A lysine stands out at this site, projecting from a target helix with a charged tip for polar partners and a hydrocarbon stem for nonpolar ones. The target is a stress-response A/B barrel domain-containing protein from the sordariomyceta fungi, and the binder is a 125-residue nanobody. All structures and binding effects here are computed, not measured, and may be mistaken.

Target sequence: MANRVHRITMFKLPSKDDQAKLLDQYHKLDASQQRDGKPYILSMVVGTADEDARSQGFTFVSKTEFASMDDMKYYDDGCQAHQALKDFVKGNLKPEGVTTVYFQPQAMGGVDHASK

Starting nanobody: EVQLVESGGGLVQPGGSLRLSCAASGFTISDYIMSWVRQAPGKGLEWIGRIFLSGNTDYNPSLKSLVTISRDNSKNTLYLQMNSLRAEDTATYYCARSDVWDADLINPLLGFDYWGQGTTVTVSS

Modelled complex:
């Protein structure tokens, strides 16, 4: 079993119109992401946050998975598709903040665990 | 070339008001988080507040009744309005820029990529 690197990015993006544009940009990212001519993002799940008082203004979430820490760092530093998304956000959207965490799983569970 | 130039500082009497300006060049201010920070003589940095890309603002709770941050996008200029000034407001005032991808949501003094030279405000009778 490959030990993936998991990454979560959350956006404080108040405008619903901006949220829709960001979702479109994630579709474009998925269509064009590559490393050495090959798709390398193993999983990408993106959605708007449902209303909850604990959300602290976060309205949009993406979760990505990579085969290695090296691929995850390439996503930050070398991926043209990801850079295009970051540039679009800065030039066209009005986020109030962005936060990212990444980790390697230390436990995996639940009734639908991938071993099924 | 990115530049931030503060102006409007000077001597003001206690209880007075003052508006500081920060003229930005080399970038569009509405594409960045813009902050005001001050440093009193011999003291550390104190974050005053920020304006987000949307135009929403966030203030240091101890100062929020005394200050207002605004911007004029047509002039690419950030403003700090200060009211009811006191001697302890004597400081050098800086504007600073954060990329939204690099800004620290918990410590607002972190994540600045450019600073201005500062403008000095002296509150004295």
């Amino acid at each position: 079993m490959a030990n993936r690197v998991h990454r979560i990015t959350m956006f404080k993006l108040p405008s619903k119109d901006d949220q829709a544009k960001l979702l479109d940009q994630y579709h474009k990212l998925d269509a064009s992401q590559q490393r050495d001519g090959k798709p390398y993002i193993l999983s990408m799940v993106v959605g708007t946050a449902d209303e909850d008082a604990r959300s602290q203004g976060f309205t949009f979430v993406s979760k990505t998975e990579f085969a290695s820490m090296d691929d995850m760092k390439y996503y930050d530093d070398g991926c043209q598709a990801h850079q295009a998304l970051k540039d679009f956000v800065k030039g066209n959207l009005k986020p109030e903040g962005v936060t990212t965490v990444y980790f390697q799983p230390q436990a995996m569970g639940g009734v639908d665990h991938a071993s099924k | 070339e990115v530049q931030l130039v503060e102006s409007g500082g000077g001597l003001v009497q206690p209880g007075g008001s003052l508006r500081l300006s920060c003229a930005a060049s080399g970038f569009t201010i509405s594409d960045y988080i813009m902050s005001w920070v001050r440093q009193a003589p011999g003291k550390g940095l104190e974050w005053i507040g920020r304006i987000f890309l949307s135009g929403n603002t966030d203030y240091n709770p101890s100062l929020k009744s005394l200050v207002t941050i605004s911007r004029d996008n047509s002039k690419n200029t950030l403003y700090l309005q200060m009211n009811s000034l006191r001697a302890e407001d004597t400081a050098t005032y800086y504007c600073a820029r954060s990329d939204v991808w690099d800004a620290d949501l918990i410590n607002p003094l972190l994540g600045f990529d450019y600073w201005g030279q500062g403008t000095t405000v002296t509150v004295s009778s």

Numbering is sequential along each chain, not by an antibody scheme. At the start, target Lys90 forms a salt bridge with binder Asp99 and a hydrogen bond with binder Tyr32. The binder's CDR2 loop gathers around target Glu96, while CDR3 reaches the helix and nearby strands. Each round swaps binder residues in the incumbent, the best design so far.

## Round 1: Val100→Trp

Annotation for Val100→Trp: predicted to be strongly affinity-reducing. The CDR3 valine rests against target Pro95 and Gly97, and with tryptophan no reliable binding pose emerges. The indole is probably too large for a spot so near the target backbone. Valine stays.

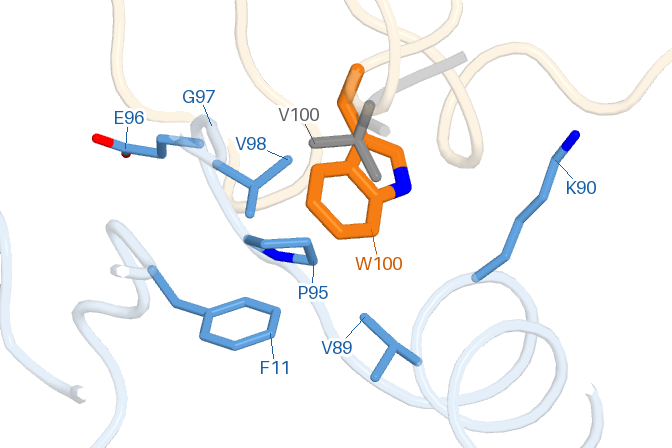
Val100→Trp, with the old side chain gray, the new one orange and target residues blue, including Lys90, Pro95 and Gly97. These views use one predicted model apiece and draw its polar contacts as dashes; some don't hold up in repeat predictions, and the text doesn't count them.

## Round 2: Ser54→Thr and Ile106→Thr

Carrying Ser54→Thr and Ile106→Thr, the binder improves on the incumbent in predicted binding. In CDR2, Ser54 hydrogen-bonds to target Glu96. Threonine keeps that bond and, with its extra methyl group, also lies against the glutamate. CDR3 position 106 has no lasting target contact before or after. The added packing may explain the gain, but neither swap is tested alone. Both are carried forward.

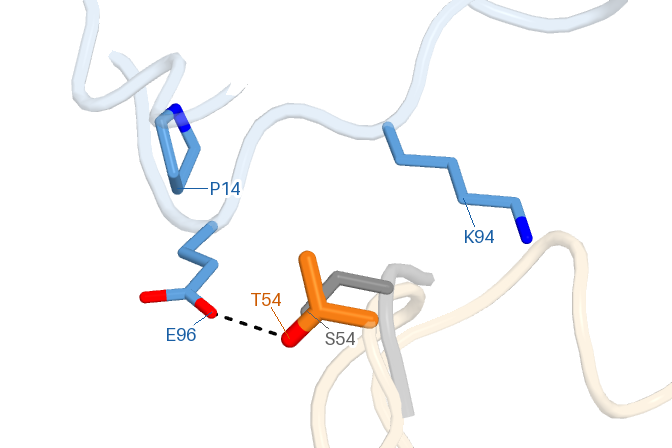
Ser54→Thr beside target Pro14, Lys94 and Glu96.

## Round 3: Phe52→Leu and Val100→Tyr

Predicted consequence of Phe52→Leu with Val100→Tyr: greatly weakened binding. Binder Phe52 leans on target Glu96, and binder Val100 on target Pro95 and Gly97. The variant cannot be placed with confidence. Leucine removes a flat aromatic face and tyrosine adds bulk, so either could be responsible. Neither is kept.

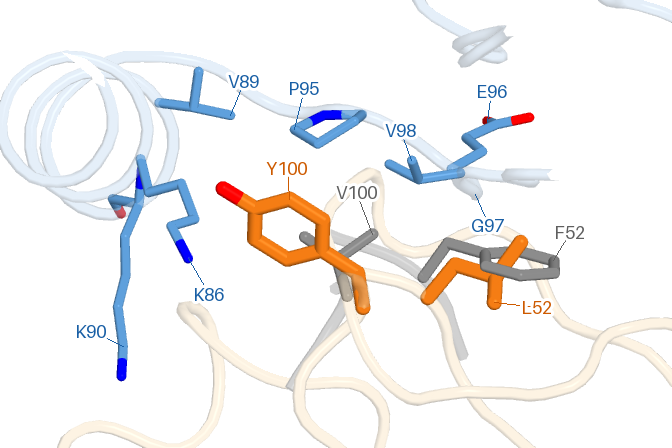
Val100→Tyr and Phe52→Leu, with target residues including Lys90, Pro95 and Glu96.

## Round 4: Ile33→Thr and Asp99→Glu

The takeaway for Ile33→Thr with Asp99→Glu: modelled binding deteriorates sharply. Binder Ile33 only grazes target Glu96, whereas binder Asp99 makes the salt bridge to target Lys90. No dependable complex results. Glutamate keeps the charge but reaches one carbon farther, which may misalign the bridge, though the CDR1 swap could also matter. The incumbent stands.

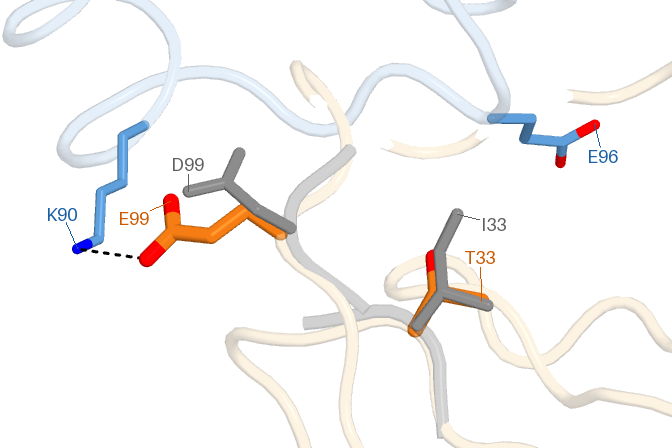
Asp99→Glu and Ile33→Thr with target Lys90 and Glu96.

## Round 5: Asp31→Tyr, Leu53→Tyr and Trp101→Glu

Versus the incumbent, the variant with Asp31→Tyr, Leu53→Tyr and Trp101→Glu is predicted to bind far worse. Binder Asp31 brushes target Lys90, and binder Leu53 meets target Lys94. In CDR3, Trp101 nestles among target Phe11, Leu85, Lys86, Val89 and Val98 and hydrogen-bonds to the Lys86 backbone. The variant's placement is uncertain. A carboxylate in that largely hydrophobic pocket is a likely cause, although the tyrosines may contribute. All are dropped.

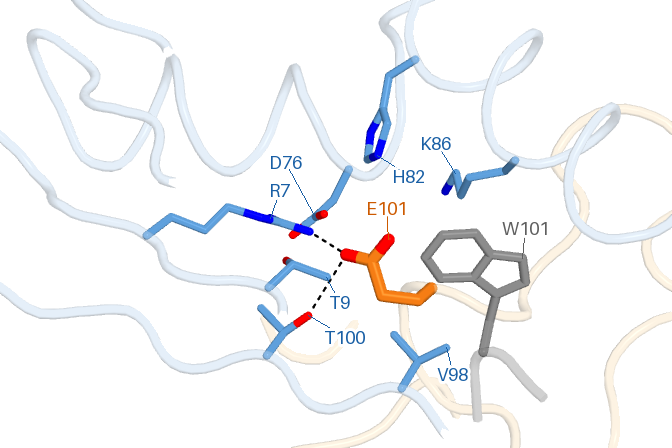
Trp101→Glu with target residues including His82, Lys86 and Val98.

## Round 6: Leu53→His, Asn56→Arg and Leu105→His

Annotation for Leu53→His, Asn56→Arg and Leu105→His: a large loss of computed affinity. In the incumbent, Leu53 touches target Lys94, Asn56 hydrogen-bonds to target Glu96, and Leu105 covers target Phe58 and Gly97. The variant finds no convincing pose. Arginine complements glutamate in charge but may be too long here, and histidine may be too polar for the patch at target Phe58. The causes cannot be separated, and nothing is kept.

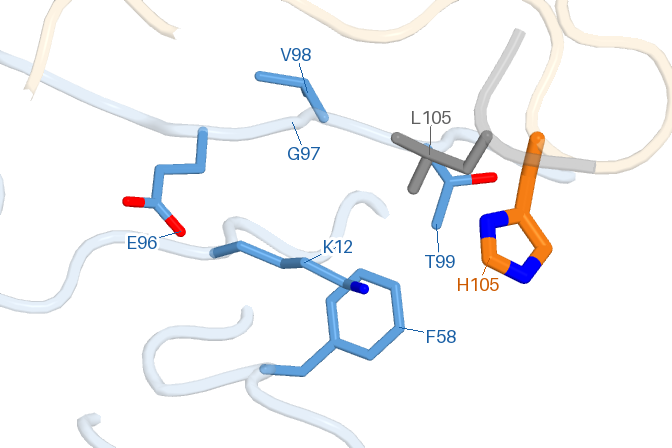
Leu105→His, laid onto the earlier design's pose, near target Phe58, Gly97 and Thr99.

## Round 7: Trp101→Val

Carrying Trp101→Val, the binder is severely impaired in predicted binding relative to the incumbent. Tryptophan spans the pocket between the target helix and target strand residues Phe11 and Val98, while valine yields no trustworthy pose. This lone swap suggests that hydrophobicity is not enough, since valine lacks both the indole's reach and the NH that bonds to the backbone of target Lys86. Tryptophan stays.

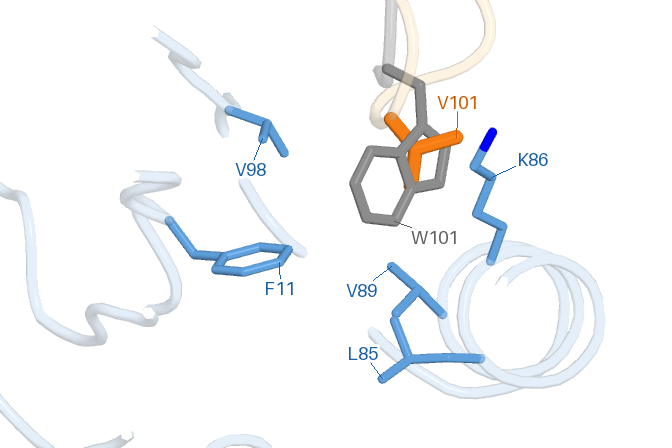
Trp101→Val among target Phe11, Leu85, Lys86, Val89 and Val98.

## Round 8: Ile29→Phe, Asp31→Asn and Leu53→Gly

Consequence of Ile29→Phe, Asp31→Asn and Leu53→Gly: strengthened binding, as modelled. Where binder Asp31 only skims target Lys90, the neutral asparagine settles against target Gly91. Binder Gly53 gives up most of leucine's contact with target Lys94, and binder position 29 has no consistent contact in either form.

Elsewhere, binder Asn56 gains packing with target Glu96, binder Leu105 reaches target Thr99, and binder Val100 trades target Gly97 for Lys90. The loops seem to reseat, though no single swap can take the credit. All three join the incumbent.

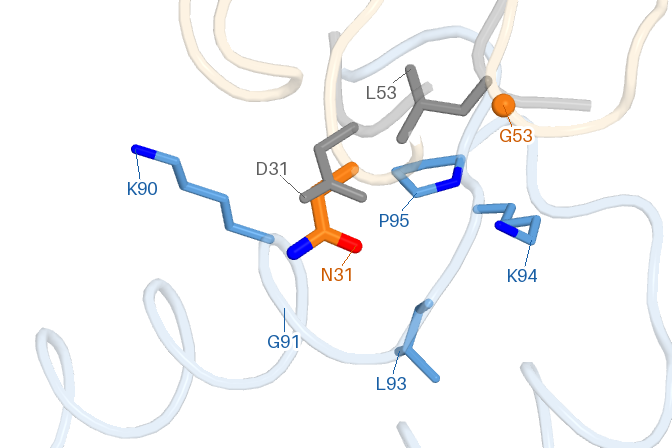
Leu53→Gly and Asp31→Asn near target Lys90, Gly91 and Lys94.

## Round 9: Trp101→Glu and Leu105→Phe

The takeaway for Trp101→Glu with Leu105→Phe: predicted binding deteriorates badly. Binder Trp101 occupies the pocket by target Phe11, and binder Leu105 lies across target Phe58, Gly97 and Thr99. With both replaced, no clear binding mode remains. Given round 7, losing the indole is probably sufficient, which leaves phenylalanine's own effect unknown. Both are discarded.

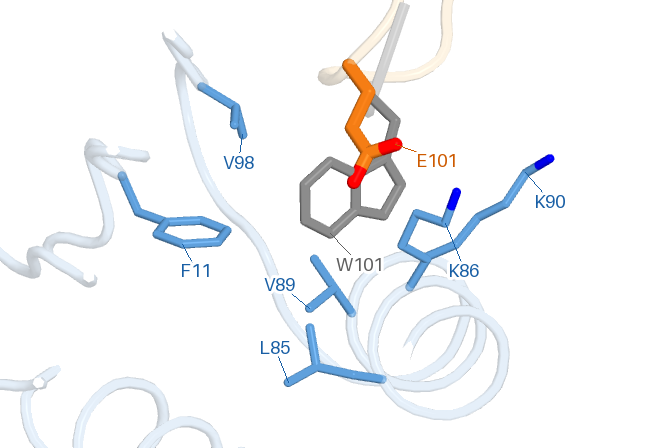
Trp101→Glu with target residues including Phe11, Leu85, Val89 and Val98.

## Round 10: Asp102→Trp

Versus the incumbent, Asp102→Trp is expected to bind far worse. Neither residue at this CDR3 position holds a contact with the target. However, binder Val100 loses target Lys90 and binder Leu105 loses target Thr99, even as binder Asn31 gains a hydrogen bond to the Lys90 backbone. The effect looks indirect, perhaps because aspartate helps shape the loop. Aspartate stays.

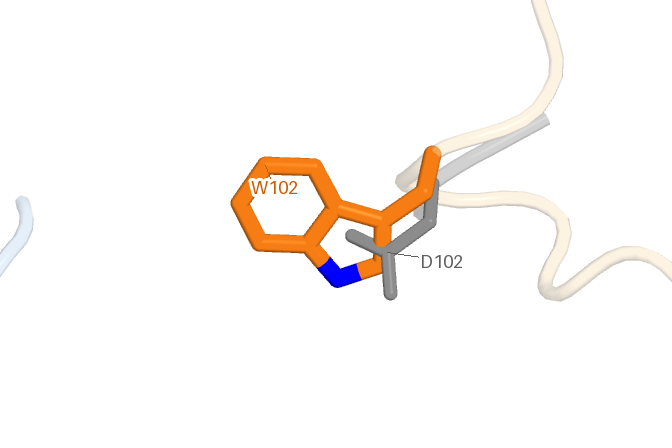
Asp102→Trp, with no target residue close enough to be drawn.

## Round 11: Gly53→Glu and Leu105→Trp

Annotation for Gly53→Glu with Leu105→Trp: strongly affinity-reducing in the prediction. Binder Gly53 is just within reach of target Lys94, and binder Leu105 sits on target Phe58, Gly97 and Thr99. The variant has no well-defined pose. Glutamate could pair with the lysine, but it might also restrict CDR2 or repel target Glu96, and tryptophan may crowd leucine's patch. Neither advances.

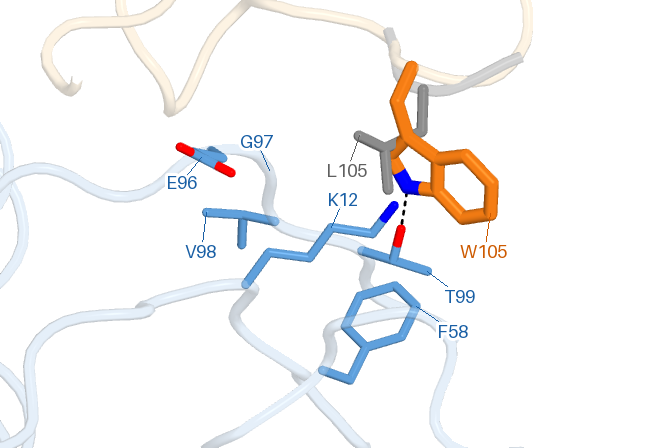
Leu105→Trp near target Phe58, Gly97 and Thr99.

## Round 12: Val100→Tyr

Carrying Val100→Tyr alone, the binder falls far below the incumbent in computed binding. Valine now sits against target Lys90 and Pro95, and tyrosine leaves the complex unresolved. As in round 1, a large ring appears not to fit. Valine is retained.

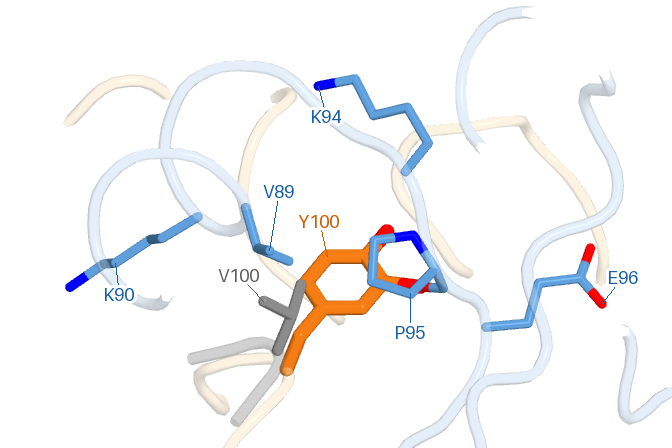
Val100→Tyr with target residues including Val89, Lys90 and Pro95.

## Round 13: Phe52→Glu, Trp101→Tyr and Leu105→Asn

Expected consequence of Phe52→Glu, Trp101→Tyr and Leu105→Asn: much weaker binding. The original side chains meet the target at Glu96, the Phe11 pocket and Phe58, respectively, and their replacements give no credible pose. Plausible causes include an acid facing an acid, a smaller ring in the pocket and an amide on a nonpolar patch. The incumbent is unchanged.

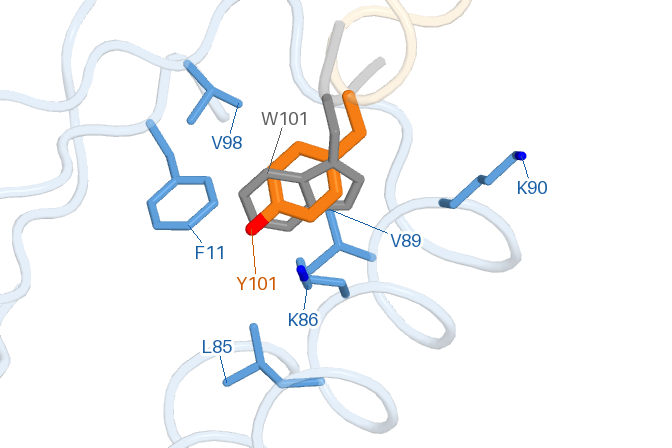
Trp101→Tyr among target residues including Phe11, Lys86, Val89 and Val98.

## Round 14: Asp104→Asn

The takeaway for Asp104→Asn: predicted binding improves. This CDR3 position makes no persistent target contact before or after, so contacts do not explain the gain. Removing a negative charge at nearly constant size might favor the loop's bound shape or ease longer-range repulsion. The swap is carried forward.

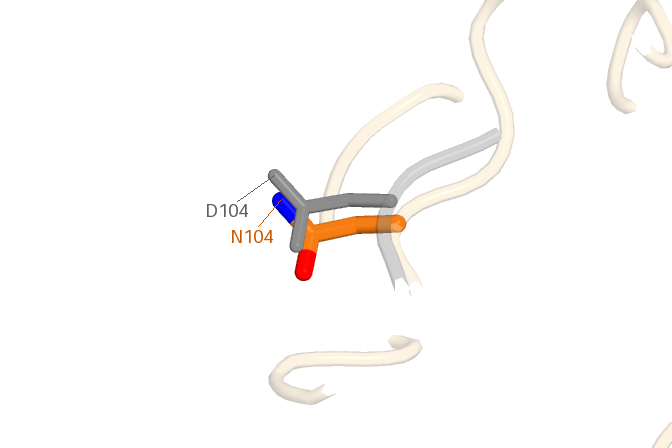
Asp104→Asn, with no target residue near enough to show.

## Round 15: Asn31→His

Versus the incumbent, Asn31→His is predicted to bind about equally well. The CDR1 asparagine now touches target Lys90 and Gly91. Histidine keeps the Gly91 contact and adds a hydrogen bond to its backbone, but leaves Lys90. The gain and loss may roughly cancel, and asparagine stays.

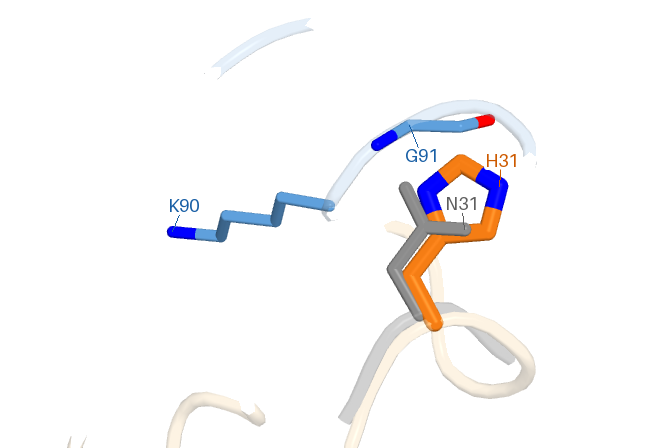
Asn31→His beside target Lys90 and Gly91.

## Round 16: Asn56→Glu and Asp99→Tyr

Annotation for Asn56→Glu with Asp99→Tyr: a steep drop in modelled affinity. Binder Asn56 hydrogen-bonds to target Glu96, and binder Asp99 pairs with target Lys90. The variant cannot be positioned reliably. One swap brings like charges together and the other removes the salt bridge's acid, so either could account for the drop. Both are set aside.

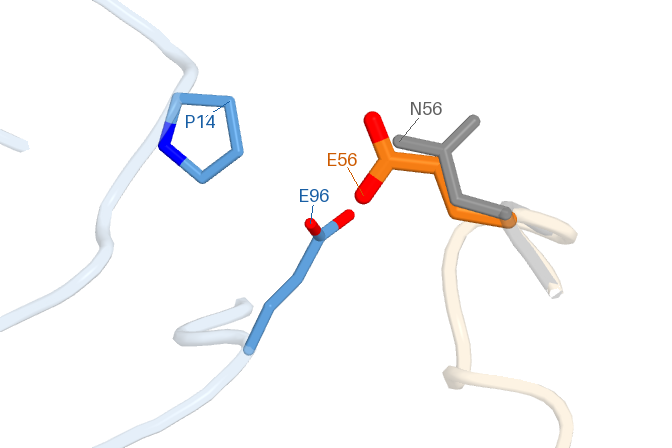
Asn56→Glu, laid onto the earlier design's pose, with target Pro14 and Glu96.

## Round 17: Val100→Leu

Carrying Val100→Leu, the binder is predicted to be heavily impaired relative to the incumbent. Valine contacts target Lys90 and Pro95, whereas leucine contacts target Pro95, Gly97 and Val98. Meanwhile binder Asn31 loses target Gly91, and binder Trp101 loses target Leu85. All the lost contacts are on the helix, suggesting that the longer side chain nudges the binder away from it. Valine stays.

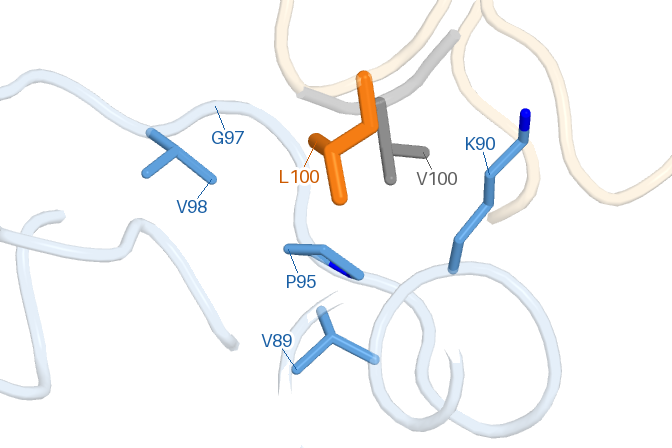
Val100→Leu with target Val89, Lys90, Pro95, Gly97 and Val98.

## The final design

The best design is the incumbent from round 14, carrying Ile29→Phe, Asp31→Asn, Leu53→Gly, Ser54→Thr, Asp104→Asn and Ile106→Thr. It is predicted to bind far better than the start. Its confidently modelled interface also engages target Lys94, through packing by binder Thr54 and a backbone hydrogen bond from binder Ser30.

Final sequence: EVQLVESGGGLVQPGGSLRLSCAASGFTFSNYIMSWVRQAPGKGLEWIGRIFGTGNTDYNPSLKSLVTISRDNSKNTLYLQMNSLRAEDTATYYCARSDVWDANLTNPLLGFDYWGQGTTVTVSS

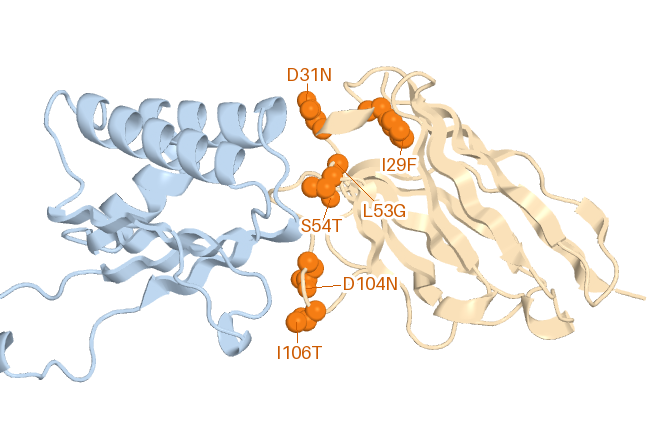
The whole final complex, with the target pale blue, the binder pale orange and side chains that differ from the start as orange spheres.

## What this target wants

The predictions favor tryptophan at binder position 101, filling the pocket lined by target Phe11, Leu85, Val89 and Val98 and bonding to the backbone of target Lys86. They also favor compact valine at binder position 100, where leucine, tyrosine and tryptophan each fare far worse.

The best-ranked designs hold target Lys90 with binder Asp99 and Tyr32, surround target Glu96 with the binder's aromatic Phe52 and neutral donors Thr54 and Asn56, and cover target Phe58 with binder Leu105. Support for these choices is less direct, coming from contacts and combined swaps. At the edge, binder position 31 accepts asparagine or histidine against target Gly91.

The predictions argue against extra bulk at binder positions 100 and 102 and a smaller residue at 101. More tentatively, they disfavor acids facing target Glu96 and any replacement of binder Asp99 or Leu105. CDR3 residues outside the contact surface matter too, with aspartate preferred to tryptophan at 102 and asparagine to aspartate at 104.